How a small helical binder meets an arsR-type domain

One large aromatic side chain, a tryptophan, stands out in the surface described here, because most of its neighbors are leucines, alanines and phenylalanines. The surface belongs to an HTH arsR-type domain-containing protein from Anaerolineae. Proteins of the ArsR family are typically DNA-binding transcriptional regulators. The binder is a minibinder of 82 residues.

Every structure and every verdict on binding below is computed; none has been measured at the bench.

Target sequence: MPGDLFGRTKDLTKCFKALSDIARLRIVAELAANAELNVSELVDALKVSQPLISWHLRRLEKVGLVEVRREGRQAYCSLNWGRLRRYLQDFTEVLGEAG

Starting design: SRRSRSRFALAMLFTVLSLYVTLMEAQARRRARHGVPPAEISDEVEDRILAAAERLAEDEDDPEVKRALAEAKRLARRRRSQ

The tryptophan is target Trp81. Around it the site offers Leu84, Arg85, Leu88 and Phe91, then Phe16, and a small-residue patch at Ala29, Ala32 and Ala33 beside Glu30. In the starting model, binder helix 1 covers the phenylalanines and the alanine patch, while a loop and helix 2 lie against Leu88, Thr92 and Leu95. This starting design is the first template. Each design below changes the current template, and its replacements are kept only if it becomes the new one.

1. What happens with alanine in place of Val16 and aspartate in place of Glu40? Prediction: the design is predicted to impair binding, so the template stays. In the template, Val16 on helix 1 rests against target Phe91, and Glu40 in the loop only just reaches target Arg85. The new model gives no reliable placement for either replacement. Alanine offers less bulk to cover Phe91, which may contribute, but the two changes are not separated.

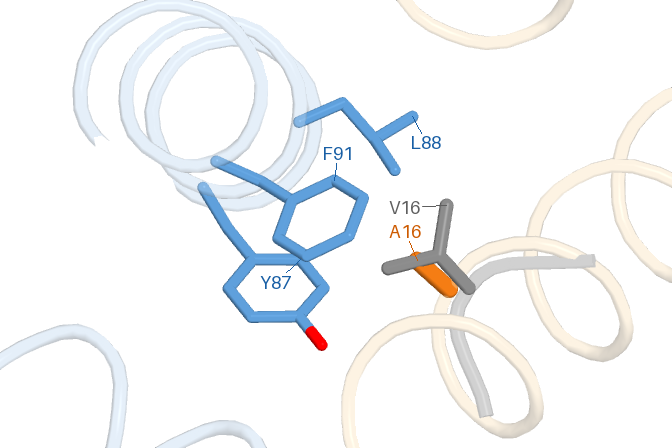
Gray shows the old side chain, orange the new one and blue the target in this close-up of alanine in place of Val16, with target Tyr87, Leu88 and Phe91. Only one of the repeated predictions is pictured each time, with dashes for its possible hydrogen bonds; the description keeps to bonds found in a majority of the models.

2. What does aspartate do in place of Met24? Prediction: it is predicted to be highly damaging, and the template is unchanged. Met24 sits on helix 1 without a lasting contact to the target, and the aspartate has no dependable modelled position. The contacts therefore do not explain the large loss. Aspartate does put a negative charge where a greasy side chain was, and that may be what is poorly accepted.

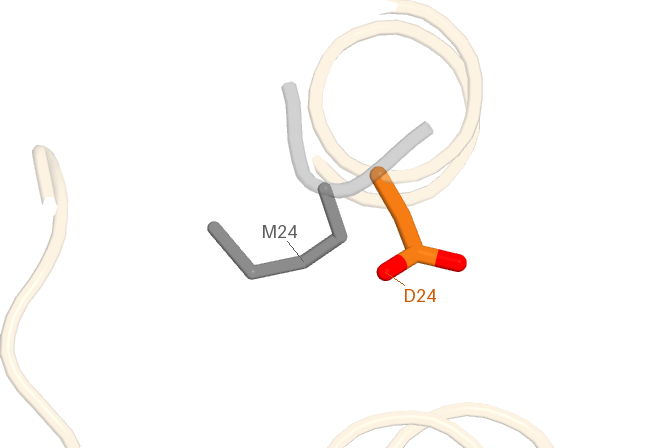
Close-up of aspartate in place of Met24, where no target residue is close enough to be drawn.

3. Can the binder take alanine in place of Leu19, phenylalanine in place of Ile41, histidine in place of Val45 and methionine in place of Ala52? Prediction: the design is far inferior by the score, and the template stands. Binder Leu19, on helix 1, touches target Leu19, Leu84 and Leu88. Ile41 in the loop and Val45 on helix 2 both meet Leu88, and Ala52 on helix 2 meets Leu95. None of the new contacts can be trusted. Lost bulk at 19 and added polarity at 45 are plausible causes, but the set cannot assign blame.

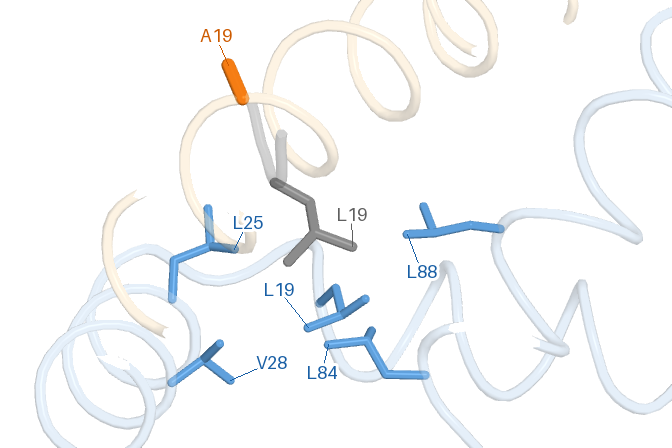
Close-up of alanine in place of binder Leu19, laid onto the earlier design's pose, with target Leu19, Leu25, Val28, Leu84 and Leu88.

4. How does leucine fare in place of Ala26? Prediction: this single replacement is predicted to impair binding severely, and the template is retained. Ala26 faces target Ala29, Ala32 and Ala33 from helix 1. No confident arrangement emerges for the leucine. Its greater size probably crowds a place where small side chains meet.

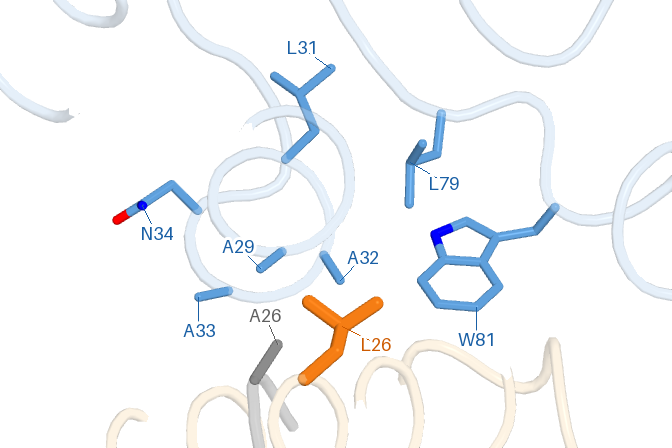
Close-up of leucine in place of Ala26, laid onto the earlier design's pose, with target Ala29, Leu31, Ala32, Ala33, Asn34, Leu79 and Trp81.

5. What if serine takes the place of Ala26, valine that of Ile41, and glutamate that of both Arg48 and Ile49? Prediction: together they are predicted to be highly damaging; the template remains. Ala26 lies on the alanine patch and Ile41 on Leu88. On helix 2, Arg48 touches target Thr92, and Ile49 touches Leu88 and Thr92. The replacements have no reliable modelled contacts. A charged glutamate at 49 should suit greasy Leu88 poorly, though its share of the loss is unknown.

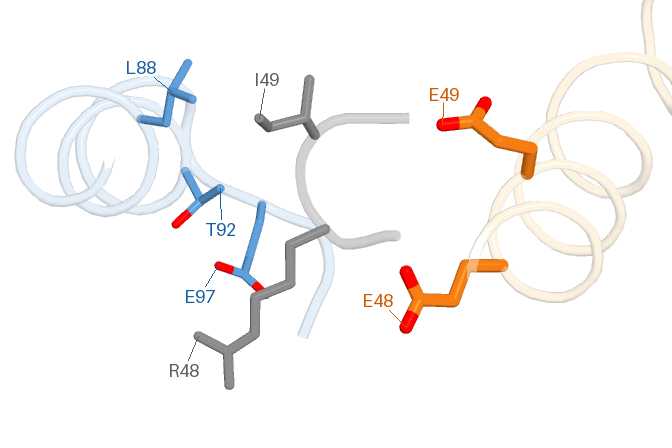
Close-up of glutamate in place of Arg48 and Ile49, laid onto the earlier design's pose, with target Leu88, Thr92 and Glu97.

6. Do histidine in place of Phe8 and tyrosine in place of Arg48 suit the site? Prediction: the pair is far inferior by the score, so neither is kept. Phe8, on helix 1, makes only marginal contact with target Phe16, while Arg48 lies along Thr92. Where the new side chains go is uncertain. These modest starting contacts do not account for so large a drop.

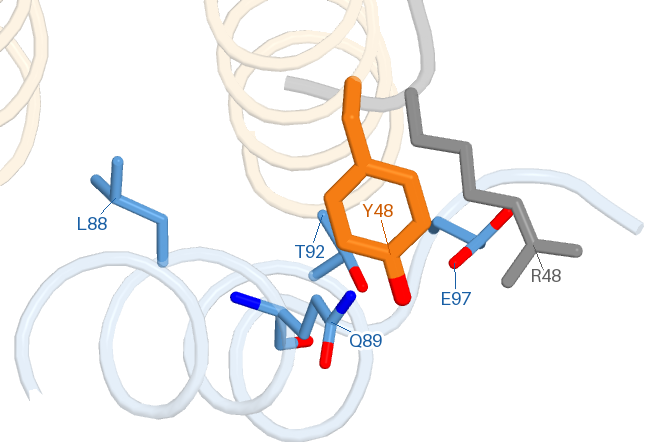
Close-up of tyrosine in place of Arg48, laid onto the earlier design's pose, with target Leu88, Gln89, Thr92 and Glu97.

7. What follows from leucine in place of Arg33 and methionine in place of Leu56? Prediction: the pair is predicted to be tolerated, with binding about the same, and the template does not change. On helix 1, the Arg33 side chain hydrogen-bonds to the backbone of target Ala33 and to Asn34; Leu56 on helix 2 grazes Leu95. Both replacements lack lasting contacts. Elsewhere, Arg30 now reaches Ala35 and Ala39 reaches Trp81, which may offset the loss.

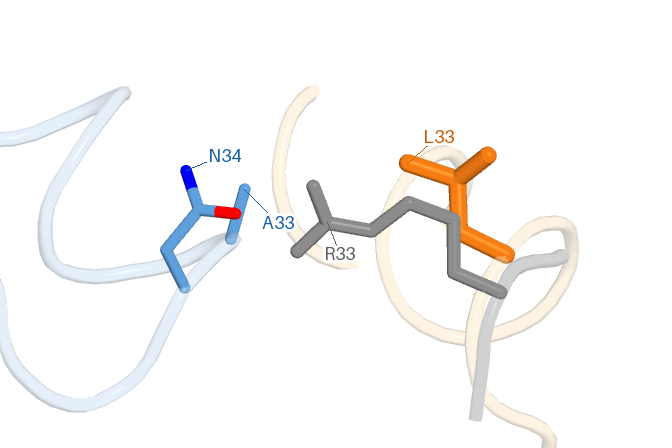
Close-up of leucine in place of Arg33, with target Ala33 and Asn34.

8. What does leucine do in place of Tyr20? Prediction: it is predicted to improve binding by a large margin, and this design becomes the template. Neither side chain has a lasting contact with the target from this helix 1 position. Phe8 gains contacts with target Thr9, Leu12 and Val94, while Ala11 leaves Phe16. The benefit belongs to this one replacement, but residue 20's own contacts do not explain it. Leucine lacks tyrosine's polar hydroxyl, which may suit its surroundings within the binder.

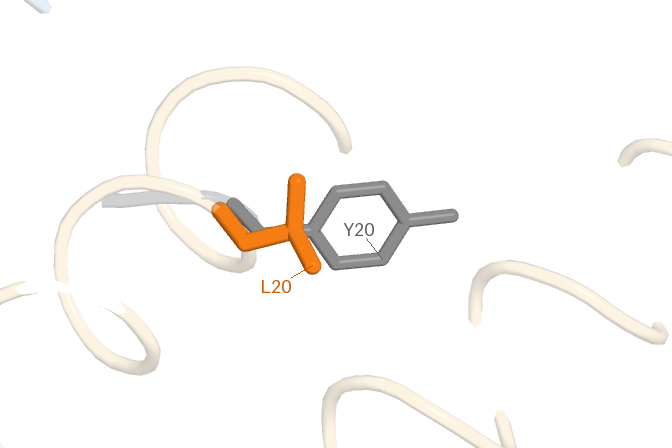
Close-up of leucine in place of Tyr20, where no target residue is close enough to be drawn.

9. Starting from that template, what do leucine in place of Met12, alanine in place of Val16, valine in place of Thr22 and glycine in place of Glu40 bring? Prediction: the design is inferior by the score, and all four are dropped. Leu12 touches Phe16 and also Phe91, Ala16 still meets both phenylalanines, and Val22 stays on Ala29. Gly40 keeps its backbone hydrogen bond to Arg85 but loses the glutamate's salt bridge there and its contact with Trp81. Phe8 also gives up Thr9, Leu12 and Val94. Reduced bulk at 16 may again contribute, but the set hides each share.

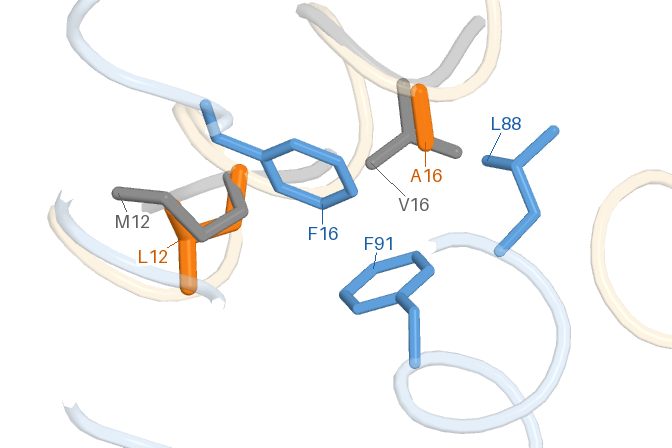
Close-up of leucine in place of Met12 and alanine in place of Val16, with target Phe16, Leu88 and Phe91.

10. How does the template respond to glutamate in place of Arg33, alanine in place of Pro38, glycine in place of Glu40 and isoleucine in place of Ala52? Prediction: the set is predicted to be advantageous, and all four are carried forward. Glu33 merely brushes Asn34, and residue 38 makes no lasting contact before or after. Gly40 gives up the Arg85 salt bridge and Trp81 but keeps its backbone hydrogen bond to Arg85. Ile52 adds Thr92 to Leu95, and Ala39 now meets Trp81. The larger greasy side chain at 52 may help, but the gain cannot be assigned to it.

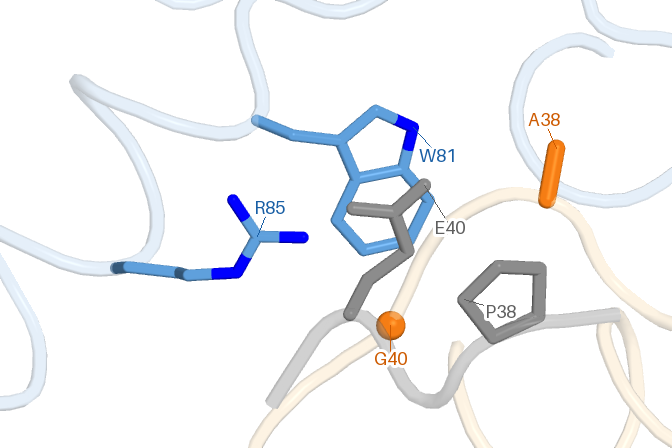
Close-up of alanine in place of Pro38 and glycine in place of Glu40, with target Trp81 and Arg85.

11. Would methionine in place of Ala26 and valine in place of Ala39 be accepted? Prediction: the pair is predicted to impair binding greatly, and the template holds. Met26 keeps Ala29 and Ala33 but loses Ala32, and Arg29 loses its salt bridge with target Glu30. Val39 still touches Trp81. Methionine is probably too large for the alanine patch, although valine's part is not isolated.

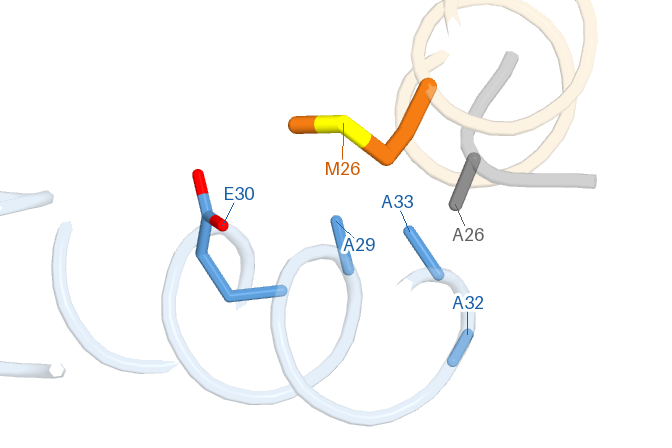
Close-up of methionine in place of Ala26, with target Ala29, Glu30, Ala32 and Ala33.

12. What changes with valine in place of Leu13 and leucine in place of Val45? Prediction: the design is superior by the score and becomes the template with both replacements. Leu13 has no lasting contact in the previous template; Val13 touches Phe91. Leu45 stays on Leu88, as the valine did, and Ile52 gains Phe91. Leucine's extra greasy bulk may suit Leu88, but the pair is not separated.

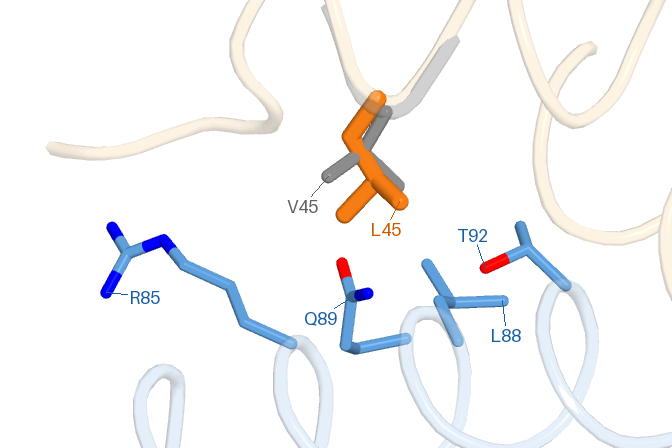
Close-up of leucine in place of Val45, with target Arg85, Leu88, Gln89 and Thr92.

13. Does valine serve in place of Ile41? Prediction: it is predicted to be tolerated, with no real change, so the template keeps isoleucine. Ile41 touches Trp81 and Leu88; Val41 holds only Leu88. Both are greasy, which may be enough here.

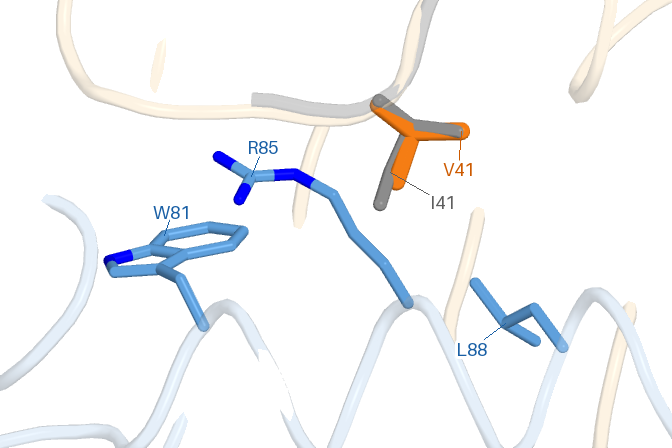
Close-up of valine in place of Ile41, with target Trp81, Arg85 and Leu88.

14. What does valine do in place of Thr22? Prediction: binding is predicted to stay about the same, and threonine remains in the template. Both side chains touch Ala29, while binder Leu19 gains target Leu25. The two are similar in size, which may explain the neutral result.

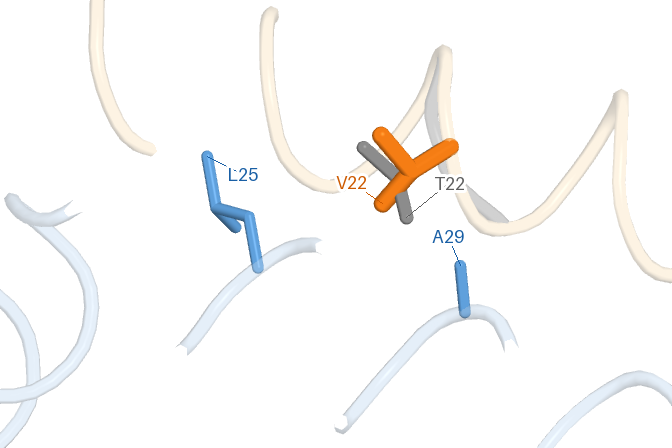
Close-up of valine in place of Thr22, with target Leu25 and Ala29.

15. Is tyrosine workable in place of Phe8? Prediction: it is predicted to be tolerated, neither better nor worse, and the template is unaltered. Phe8 has only a faint contact with target Thr13, and Tyr8 has none that lasts. Binder Leu19 again gains target Leu25. With so little contact at stake, a small effect is unsurprising.

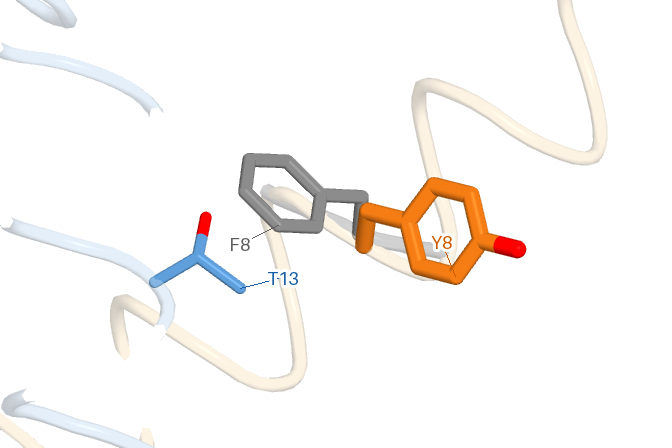
Close-up of tyrosine in place of Phe8, with target Thr13.

16. What comes of isoleucine in place of Arg30, tyrosine in place of Leu45, methionine in place of Arg48 and leucine in place of Ile49? Prediction: the set is predicted to be severely damaging, and none is kept. The Arg30 side chain hydrogen-bonds to the backbone of target Ala33; Leu45 meets Leu88, Arg48 meets Thr92, and Ile49 meets Leu88 and Phe91. The model does not settle on new contacts. Tyrosine is bulkier and more polar than leucine, which may disturb the fit to Leu88, but any of the four could be responsible.

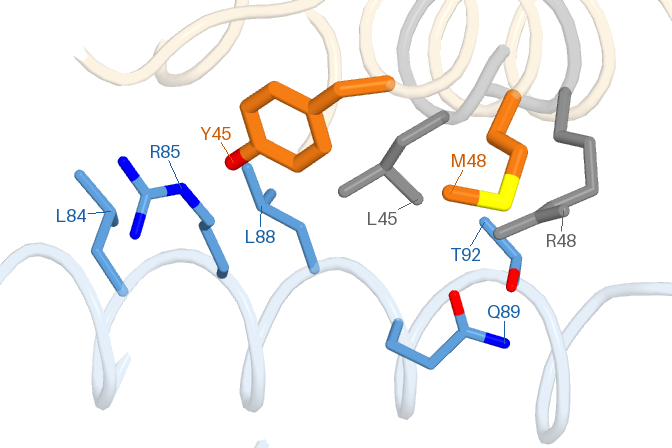
Close-up of tyrosine in place of Leu45 and methionine in place of Arg48, laid onto the earlier design's pose, with target Leu84, Arg85, Leu88, Gln89 and Thr92.

17. Can proline stand in place of Ala39? Prediction: it is predicted to be tolerated at about equal binding, and alanine stays in the template. Both residues touch Trp81 from the loop. Arg30 loses its hydrogen bond to the backbone of Ala33, apparently at little cost. The retained Trp81 contact may explain the balance.

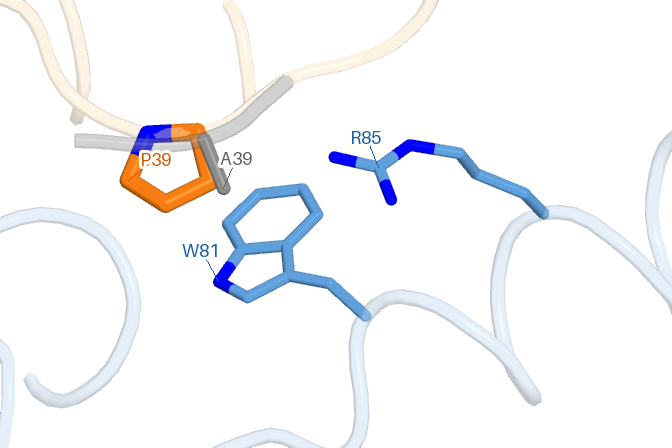
Close-up of proline in place of Ala39, with target Trp81 and Arg85.

The best design overall is the template set by design 12, and it is predicted to bind far better than the starting design. It carries Val13, Leu20, Glu33, Ala38, Gly40, Leu45 and Ile52.

Final design: SRRSRSRFALAMVFTVLSLLVTLMEAQARRRAEHGVPAAGISDELEDRILAIAERLAEDEDDPEVKRALAEAKRLARRRRSQ

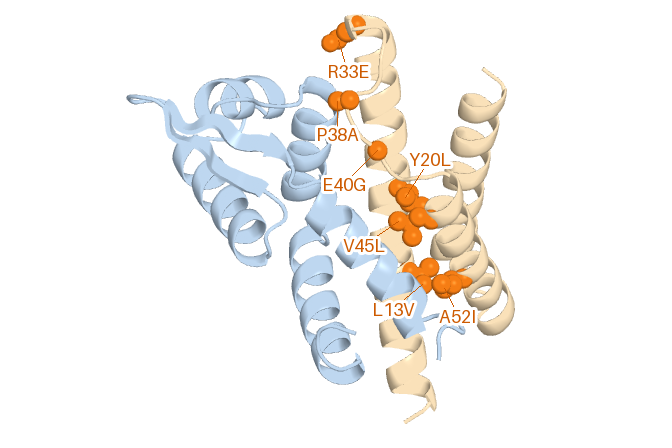
The whole final complex, with the target in pale blue, the binder in pale orange and the side chains that differ from the start as orange spheres.

What does this target want from a binder? The predictions favor a greasy helix 1 face, with Met12, Val13 and Val16 against Phe16 and Phe91, and Leu19 and Leu23 toward the target's leucines and Trp81. Valine at 16 looks preferable to alanine, though alanine is tried only in company. Ala26 should stay small: leucine alone is strongly damaging, and serine and methionine appear only in losing sets. Beside it, Arg29 can pair with target Glu30.

In the loop, Ala39 and Ile41 cover Trp81 and Leu88, with proline and valine as acceptable alternatives. On helix 2, the predictions favor greasy Leu45, Ile49 and Ile52 against Leu88, Phe91 and Leu95, and Arg48 beside Thr92. Histidine or tyrosine at 45, glutamate or leucine at 49, and glutamate, tyrosine or methionine at 48 all occur in losing sets, so caution is fair but individual blame is not.

Away from direct contact, leucine at 20 is clearly favored over tyrosine, and aspartate at 24 is one to avoid. Positions 8 and 22 accept tyrosine and valine respectively. Position 33 seems permissive, and glycine at 40 appears in both a losing and a winning set, so its own effect remains open.